The target is sulfopyruvate decarboxylase subunit beta from Arcanobacterium.

Target sequence: MDRKALDVCYLFTKLNTFCPSLQIVCHLGPTAFLATDIFHPGTVLPLYGSMGMVLPVGLGLALKSNSKIIAVEGDGGLLMNLGAAATVATISPRNMLCIILDNGGYRTTGGQPSAFSGTKGIPEILEASGFDYVMTATEENICDALTWGLQPGLRALVCKTIPLNYPFRDRLISPTDTISAFAERYGSNLDDS

Starting binder sequence: SLEIVKAFIRDLEAMLRRAEAEQEAMERAGLQGEPAYRNEVNYIFEIKLALFLNKDYVAEQEQ

Folding the sequences together gives this model.
Amino acid sequence: MDRKALDVCYLFTKLNTFCPSLQIVCHLGPTAFLATDIFHPGTVLPLYGSMGMVLPVGLGLALKSNSKIIAVEGDGGLLMNLGAAATVATISPRNMLCIILDNGGYRTTGGQPSAFSGTKGIPEILEASGFDYVMTATEENICDALTWGLQPGLRALVCKTIPLNYPFRDRLISPTDTISAFAERYGSNLDDS
Amino acid sequence: SLEIVKAFIRDLEAMLRRAEAEQEAMERAGLQGEPAYRNEVNYIFEIKLALFLNKDYVAEQEQ
Repeated sequence: MDRKALDVCYLFTKLNTFCPSLQIVCHLGPTAFLATDIFHPGTVLPLYGSMGMVLPVGLGLALKSNSKIIAVEGDGGLLMNLGAAATVATISPRNMLCIILDNGGYRTTGGQPSAFSGTKGIPEILEASGFDYVMTATEENICDALTWGLQPGLRALVCKTIPLNYPFRDRLISPTDTISAFAERYGSNLDDS
Repeated sequence: SLEIVKAFIRDLEAMLRRAEAEQEAMERAGLQGEPAYRNEVNYIFEIKLALFLNKDYVAEQEQ
């Protein structure tokens, strides 16, 4: 009975229907490999370290562009750098959507519970960091949530997710090809500003 | 606004200094073959990318 839990593949497939002005920065791991397989080349900038740098990089992208920047971060990565969330919320870029994948103790590193699993959740943490627009996405509301999330203003979608079992062992995301494709597309979008 | 971005840049610079010091310590200990070293290299790259983007924004706004 997990109709509220959202499959990341389903999330990305739905997001992909929102065509080519989207640019995504995404934490590394199965999530990033899945994203690069689903989205058009140049859409996704994967971050290899997964040390809570998605929001800082995403902010820099959003500040320079009028195009929507989608920052996809795990709950663990968010919690590692809550100062970045507070900074993003204070600056409040109008063109940034933060998607937080909240797997609540189903982490790839042994399923360790989050610091807040017993009292408050990720939406409350984002609100306390200063986000004015936070919504929980589920399989049932995902189309409405994405439509809402892509409106102007800094927004966050918290997606309670099923642990992603996506094969990435022995795969490499080619940094040269992926970074070059992303940079070329991002640079082109700056000219439309 | 711009002063908040500048403060954030200073935070990122402090993060970079700490990450580079950690990388250097791993190198002195001969740990370049360890997964933790590769993760630190990637982390440093990401901090530098965030710095580049945020500094580019500030430079553009001050022109």

Every structure and outcome here is a computer model's prediction about the interface, and none is a laboratory measurement.

Round 1. The binder's A50, on its second helix, rests against the target's P56 and V57. What does A50E do?

Prediction: It is far inferior to the starting design by the score, which leaves the start as the running best. The model finds no reliable placement for the variant. This snug, nonpolar spot probably cannot take a longer, charged side chain.

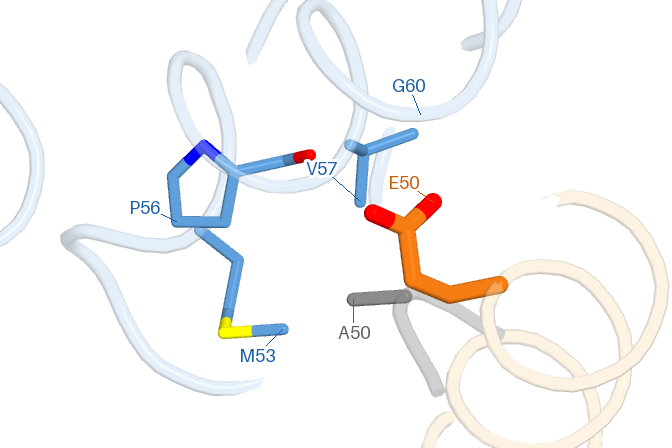
A50E near the target's M53, P56 and V57, with the old side chain gray, the new one orange and target residues blue. The close-ups each come from a single predicted structure, whose polar contacts are dashed; the text follows the consensus of the predictions, so the two can differ.

Round 2. The binder's E46 touches the target's L47 and M53 and hydrogen-bonds to the backbone of Y48 and G49. How does E46L compare?

Prediction: It is expected to impair binding greatly and is discarded. Leucine still touches the target's L47 and M53, but its side chain cannot form hydrogen bonds, which likely leaves the loop backbone without a polar partner.

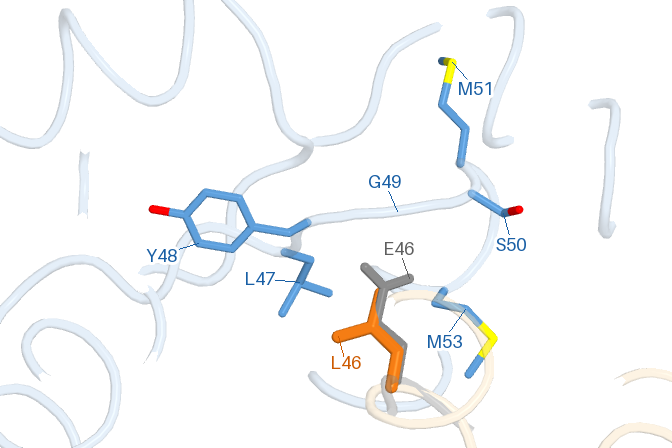
E46L beside the target's L47, Y48, G49 and M53.

Round 3. The binder's N39 grazes the target's G49 and M51, while its Y43 lies against M51 and M53. What follows from N39F/Y43E?

Prediction: The pair is inferior by the score and is dropped. F39 only brushes the target, and E43 meets the target's S50 instead of the methionines. Lost aromatic packing may outweigh a new hydrogen bond from the binder's N54 to the target's P56 backbone, though either substitution could be responsible.

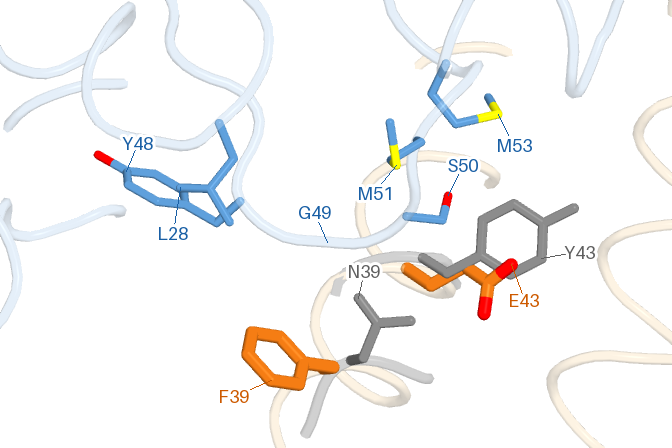
N39F/Y43E with the target's L28, Y48, S50, M51 and M53.

Round 4. The binder's L53 covers the target's G60 and L61, and its N54 lightly touches P56, L59, G60 and L63. How does L53D/N54R fare?

Prediction: A large loss of binding is predicted, with no dependable bound structure, and the pair is set aside. Two charges facing a nonpolar stretch of helix are a plausible cause, but their effects cannot be separated here.

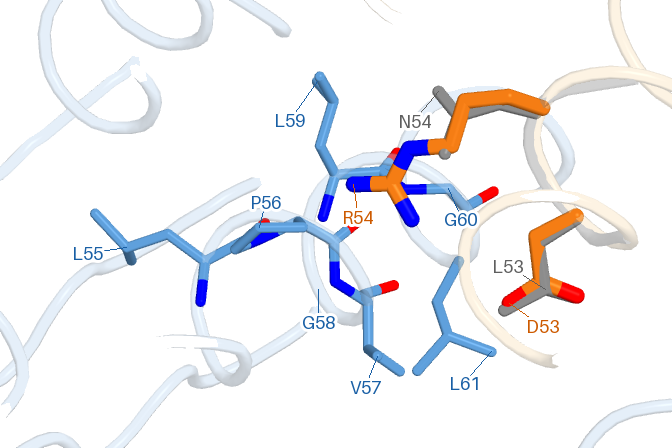
L53D/N54R laid onto the earlier design's pose, near the target's P56, L59, G60 and L61.

Round 5. The binder's E46 hydrogen-bonds to the backbone of the target's Y48 and G49. What happens with E46K?

Prediction: By the score it is far inferior, so glutamate stays. The complex cannot be modelled with confidence. Lysine cannot accept hydrogen bonds as glutamate does, and its positive charge may suit this loop poorly.

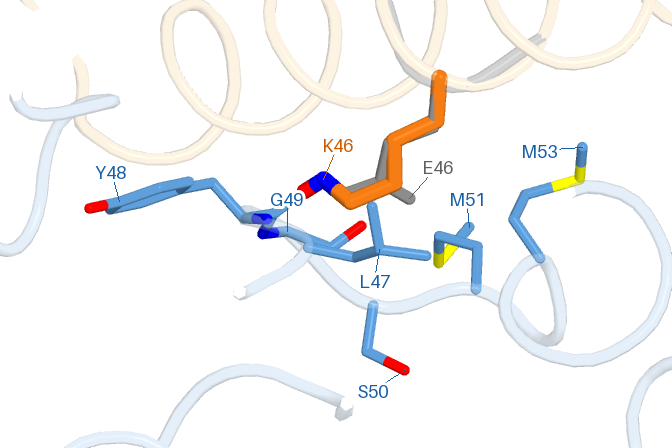
E46K beside the target's L47, Y48, G49 and M53.

Round 6. The binder's N54 skims the target's P56, L59, G60 and L63. What does N54R do alone?

Prediction: It is predicted to impair binding severely and is not kept. Again no trustworthy pose emerges. Arginine is probably too long or too charged here, and it alone could account for round 4, leaving the effect of L53D unknown.

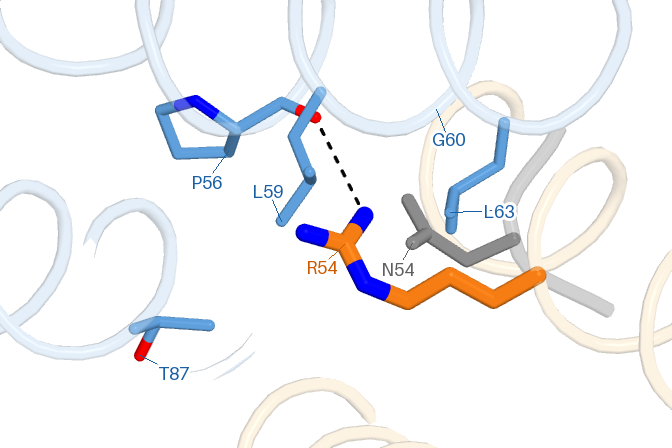
N54R facing the target's P56, L59, G60 and L63.

Round 7. On the binder's first helix, I4 contacts the target's T90 and I91. What is the effect of I4V?

Prediction: The score is about level, and the running best stands. Valine reaches both target residues, so isoleucine's extra carbon seems dispensable.

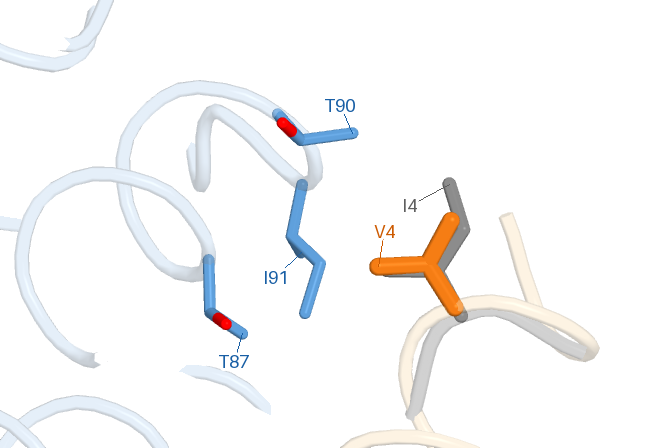
I4V next to the target's T87, T90 and I91.

Round 8. The binder's D56 forms a salt bridge with the target's K64, while its A59 makes no lasting contact. How does D56E/A59P compare?

Prediction: Predicted binding hardly changes, and neither substitution is retained. E56 only grazes the target's K64, and P59 stays clear of the target. The binder's E60 also loses its bridge to K64, while its N54 gains a hydrogen bond to the target's P56 backbone. The gain may offset the losses, or these bridges may count for little.

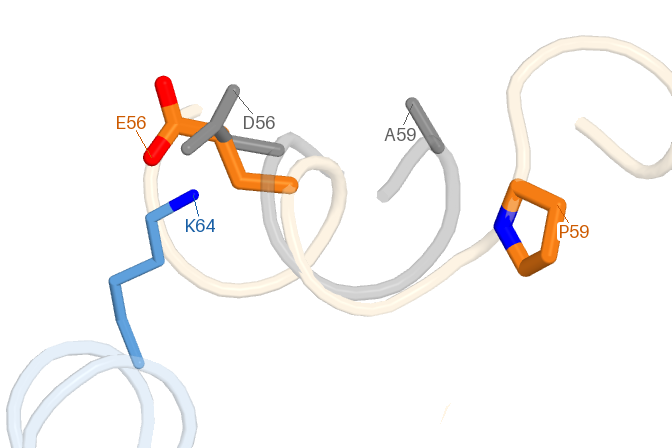
D56E/A59P with the target's K64.

Round 9. The binder's L49 sits against the target's V57, and its Y57 against the target's L63. What comes of L49W/Y57I?

Prediction: The variant is far inferior by the score and is abandoned. It has no convincing docked position. Tryptophan may crowd the interface, or isoleucine may replace the tyrosine ring poorly.

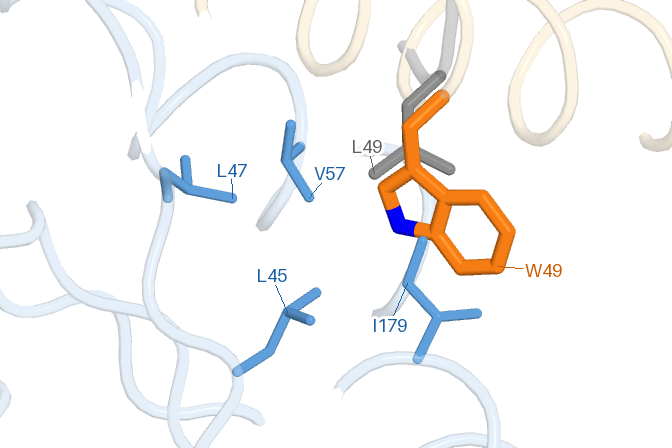
L49W, from the L49W/Y57I pair, near the target's L45, L47, V57 and I179.

Round 10. The binder's N42 leans on the target's Y48, and its D56 pairs with the target's K64. What does N42D/D56S do?

Prediction: It is predicted to improve binding and becomes the running best. D42 keeps the contact with the target's Y48 and adds a salt bridge to R171. S56 still touches the target's K64, now with a hydrogen bond. Either polar interaction could underlie the gain.

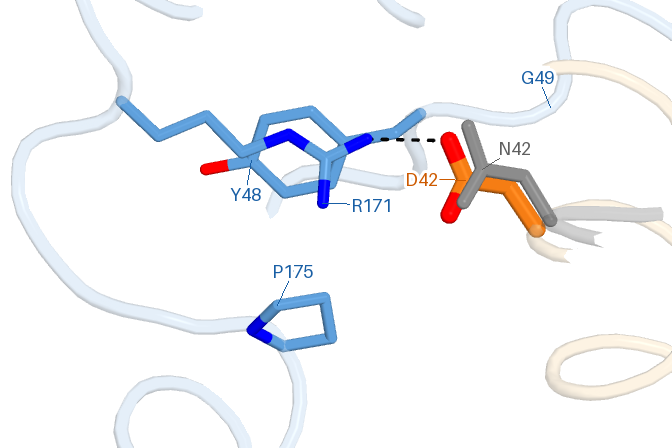
N42D, from the N42D/D56S pair, near the target's Y48 and R171.

Round 11. The binder's A50 nestles against the target's P56 and V57. How does A50R fare?

Prediction: It is far inferior to the running best by the score, and alanine stays. No reliable complex is obtained. Since long side chains of either charge fare badly, the likely problem is lack of room, the cost of burying a charge, or both.

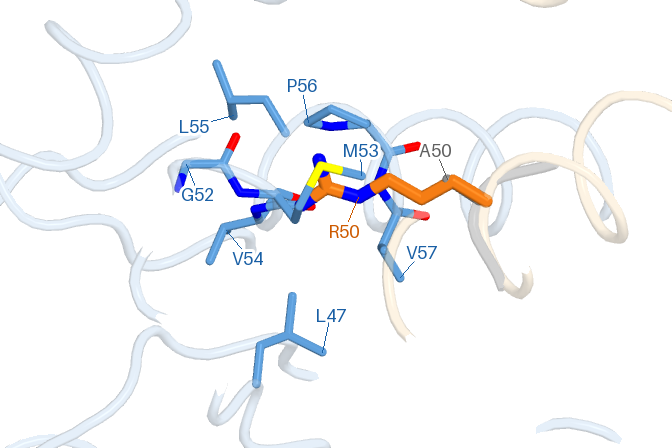
A50R laid onto the earlier design's pose, among the target's M53, P56 and V57.

Round 12. The binder's S56 hydrogen-bonds to the target's K64, and its Y57 touches the target's L63. What follows from S56Y/Y57F?

Prediction: The pair is predicted to impair binding sharply and is not carried forward. Y56 still hydrogen-bonds to the target's K64 and F57 still meets L63, so the contacts do not explain the drop.

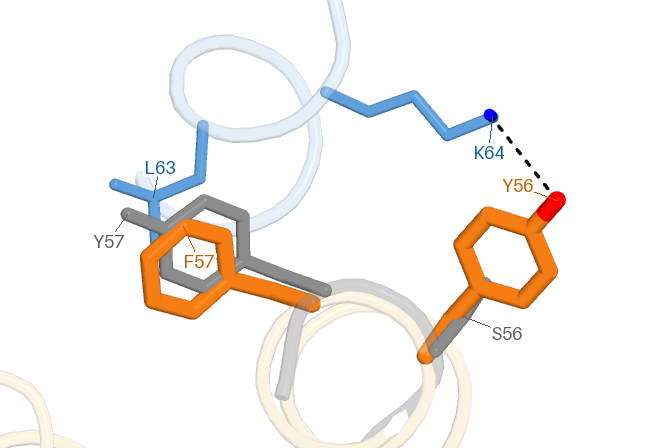
S56Y/Y57F beside the target's L63 and K64.

Round 13. The binder's Y43 spans the target's M51 and M53. What is the effect of Y43K?

Prediction: It is inferior by the score, so tyrosine remains. Lysine touches the target's M51 but loses M53, although the binder's Y57 gains contact with the target's K64. In line with round 3, a ring seems to cover the two methionines better than a charged chain.

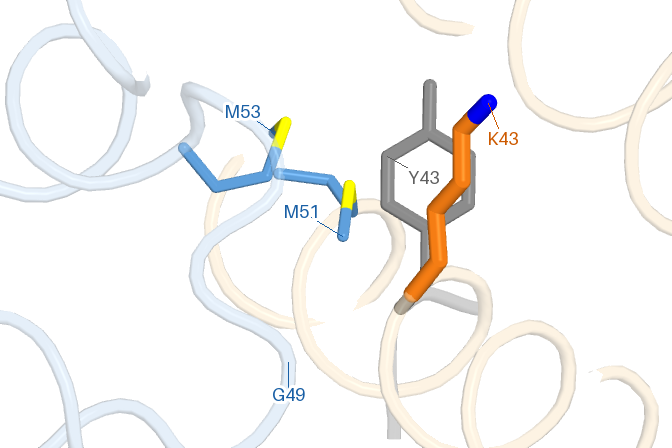
Y43K near the target's G49, M51 and M53.

Round 14. The binder's E46 meets the target's L47 and M53 and bonds to the backbone of Y48 and G49. How does E46S compare?

Prediction: The two are roughly equal by the score, and the running best stands. Serine keeps the hydrogen bond to the target's Y48 and the contact with M53, while the binder's N54 gains a bond to the target's P56 backbone. Set against leucine and lysine, this suggests that an oxygen able to bond to the loop matters more than charge or length.

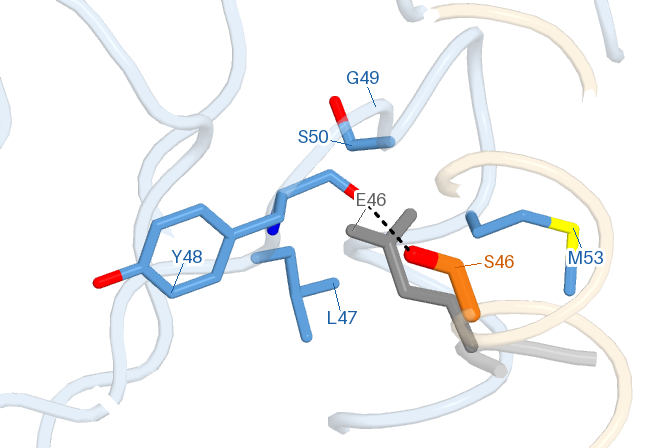
E46S beside the target's L47, Y48, G49 and M53.

Round 15. The binder's N54 has only glancing contact with the target's P56, L59, G60 and L63. What does N54H do?

Prediction: Superior by the score, it joins N42D/D56S in the running best. Histidine hydrogen-bonds to the target's P56 backbone and settles against L59 and G60, though the binder's V5 loses touch with the target's L63. A compact, largely neutral ring probably fills space that asparagine leaves open, without arginine's length and charge.

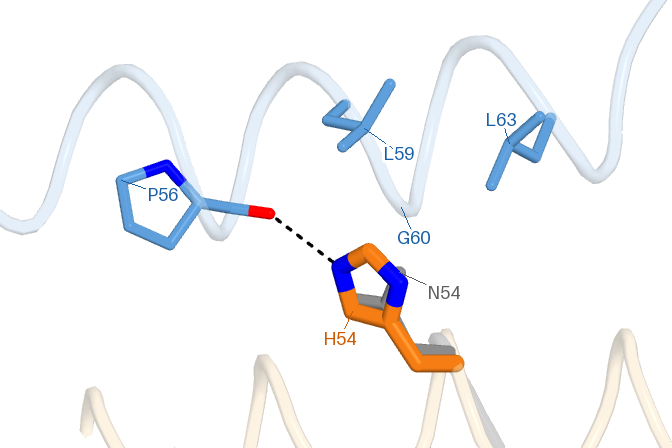
N54H facing the target's P56, L59, G60 and L63.

Round 16. In the running best, the binder's D42 touches the target's Y48 but no longer shows the bridge to R171. What happens on reverting it with D42N?

Prediction: Computed binding is essentially unchanged, and D42 is retained. Asparagine also rests on the target's Y48, so the charge seems unnecessary with H54 present. This hints that D56S contributed in round 10, though it was never tested alone.

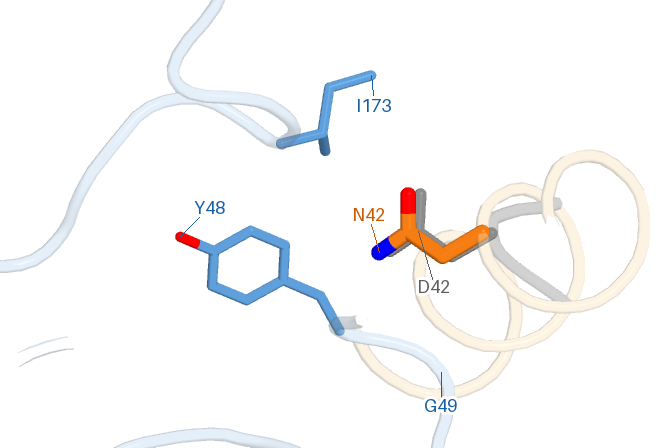
D42N near the target's Y48, G49 and I173.

The best design overall carries N42D/N54H/D56S. It has a confidently modelled interface and is far superior to the start by the score.

Final binder sequence: SLEIVKAFIRDLEAMLRRAEAEQEAMERAGLQGEPAYRNEVDYIFEIKLALFLHKSYVAEQEQ

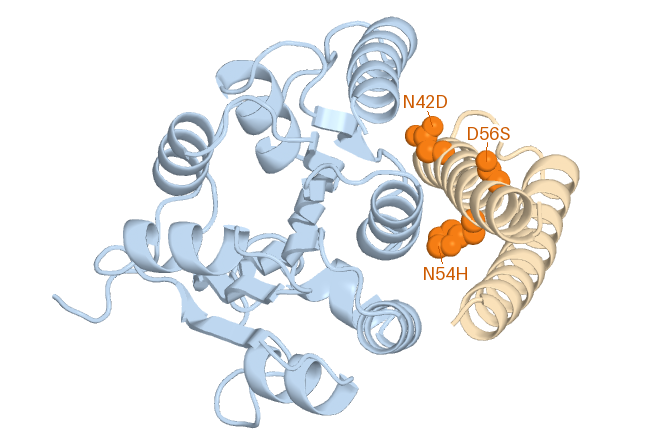
The final complex, with the target pale blue, the binder pale orange and side chains that differ from the start as orange spheres.

The predictions favor a binder whose second helix lays a mostly nonpolar face on the target, with a few well-placed hydrogen bonds. Binder position 50 favors small alanine against the target's P56, and position 54 favors histidine, which both fills space and bonds to that proline's backbone. Position 43 favors tyrosine over the target's M51 and M53, while 46 favors glutamate or serine bonding to the Y48 backbone. The binder's L49, L53 and Y57 line the target's helix from V57 to L63, though none was changed alone.

Elsewhere, the binder's F8 contacts the target's P56, L59, A84 and T87 but was never varied. Position 4 accepts isoleucine or valine, 42 accepts aspartate or asparagine, and serine serves at 56 beside the target's K64. The predictions argue against long charged side chains at binder positions 43, 50 and 54, leucine or lysine at 46, and the pairs L49W/Y57I and S56Y/Y57F.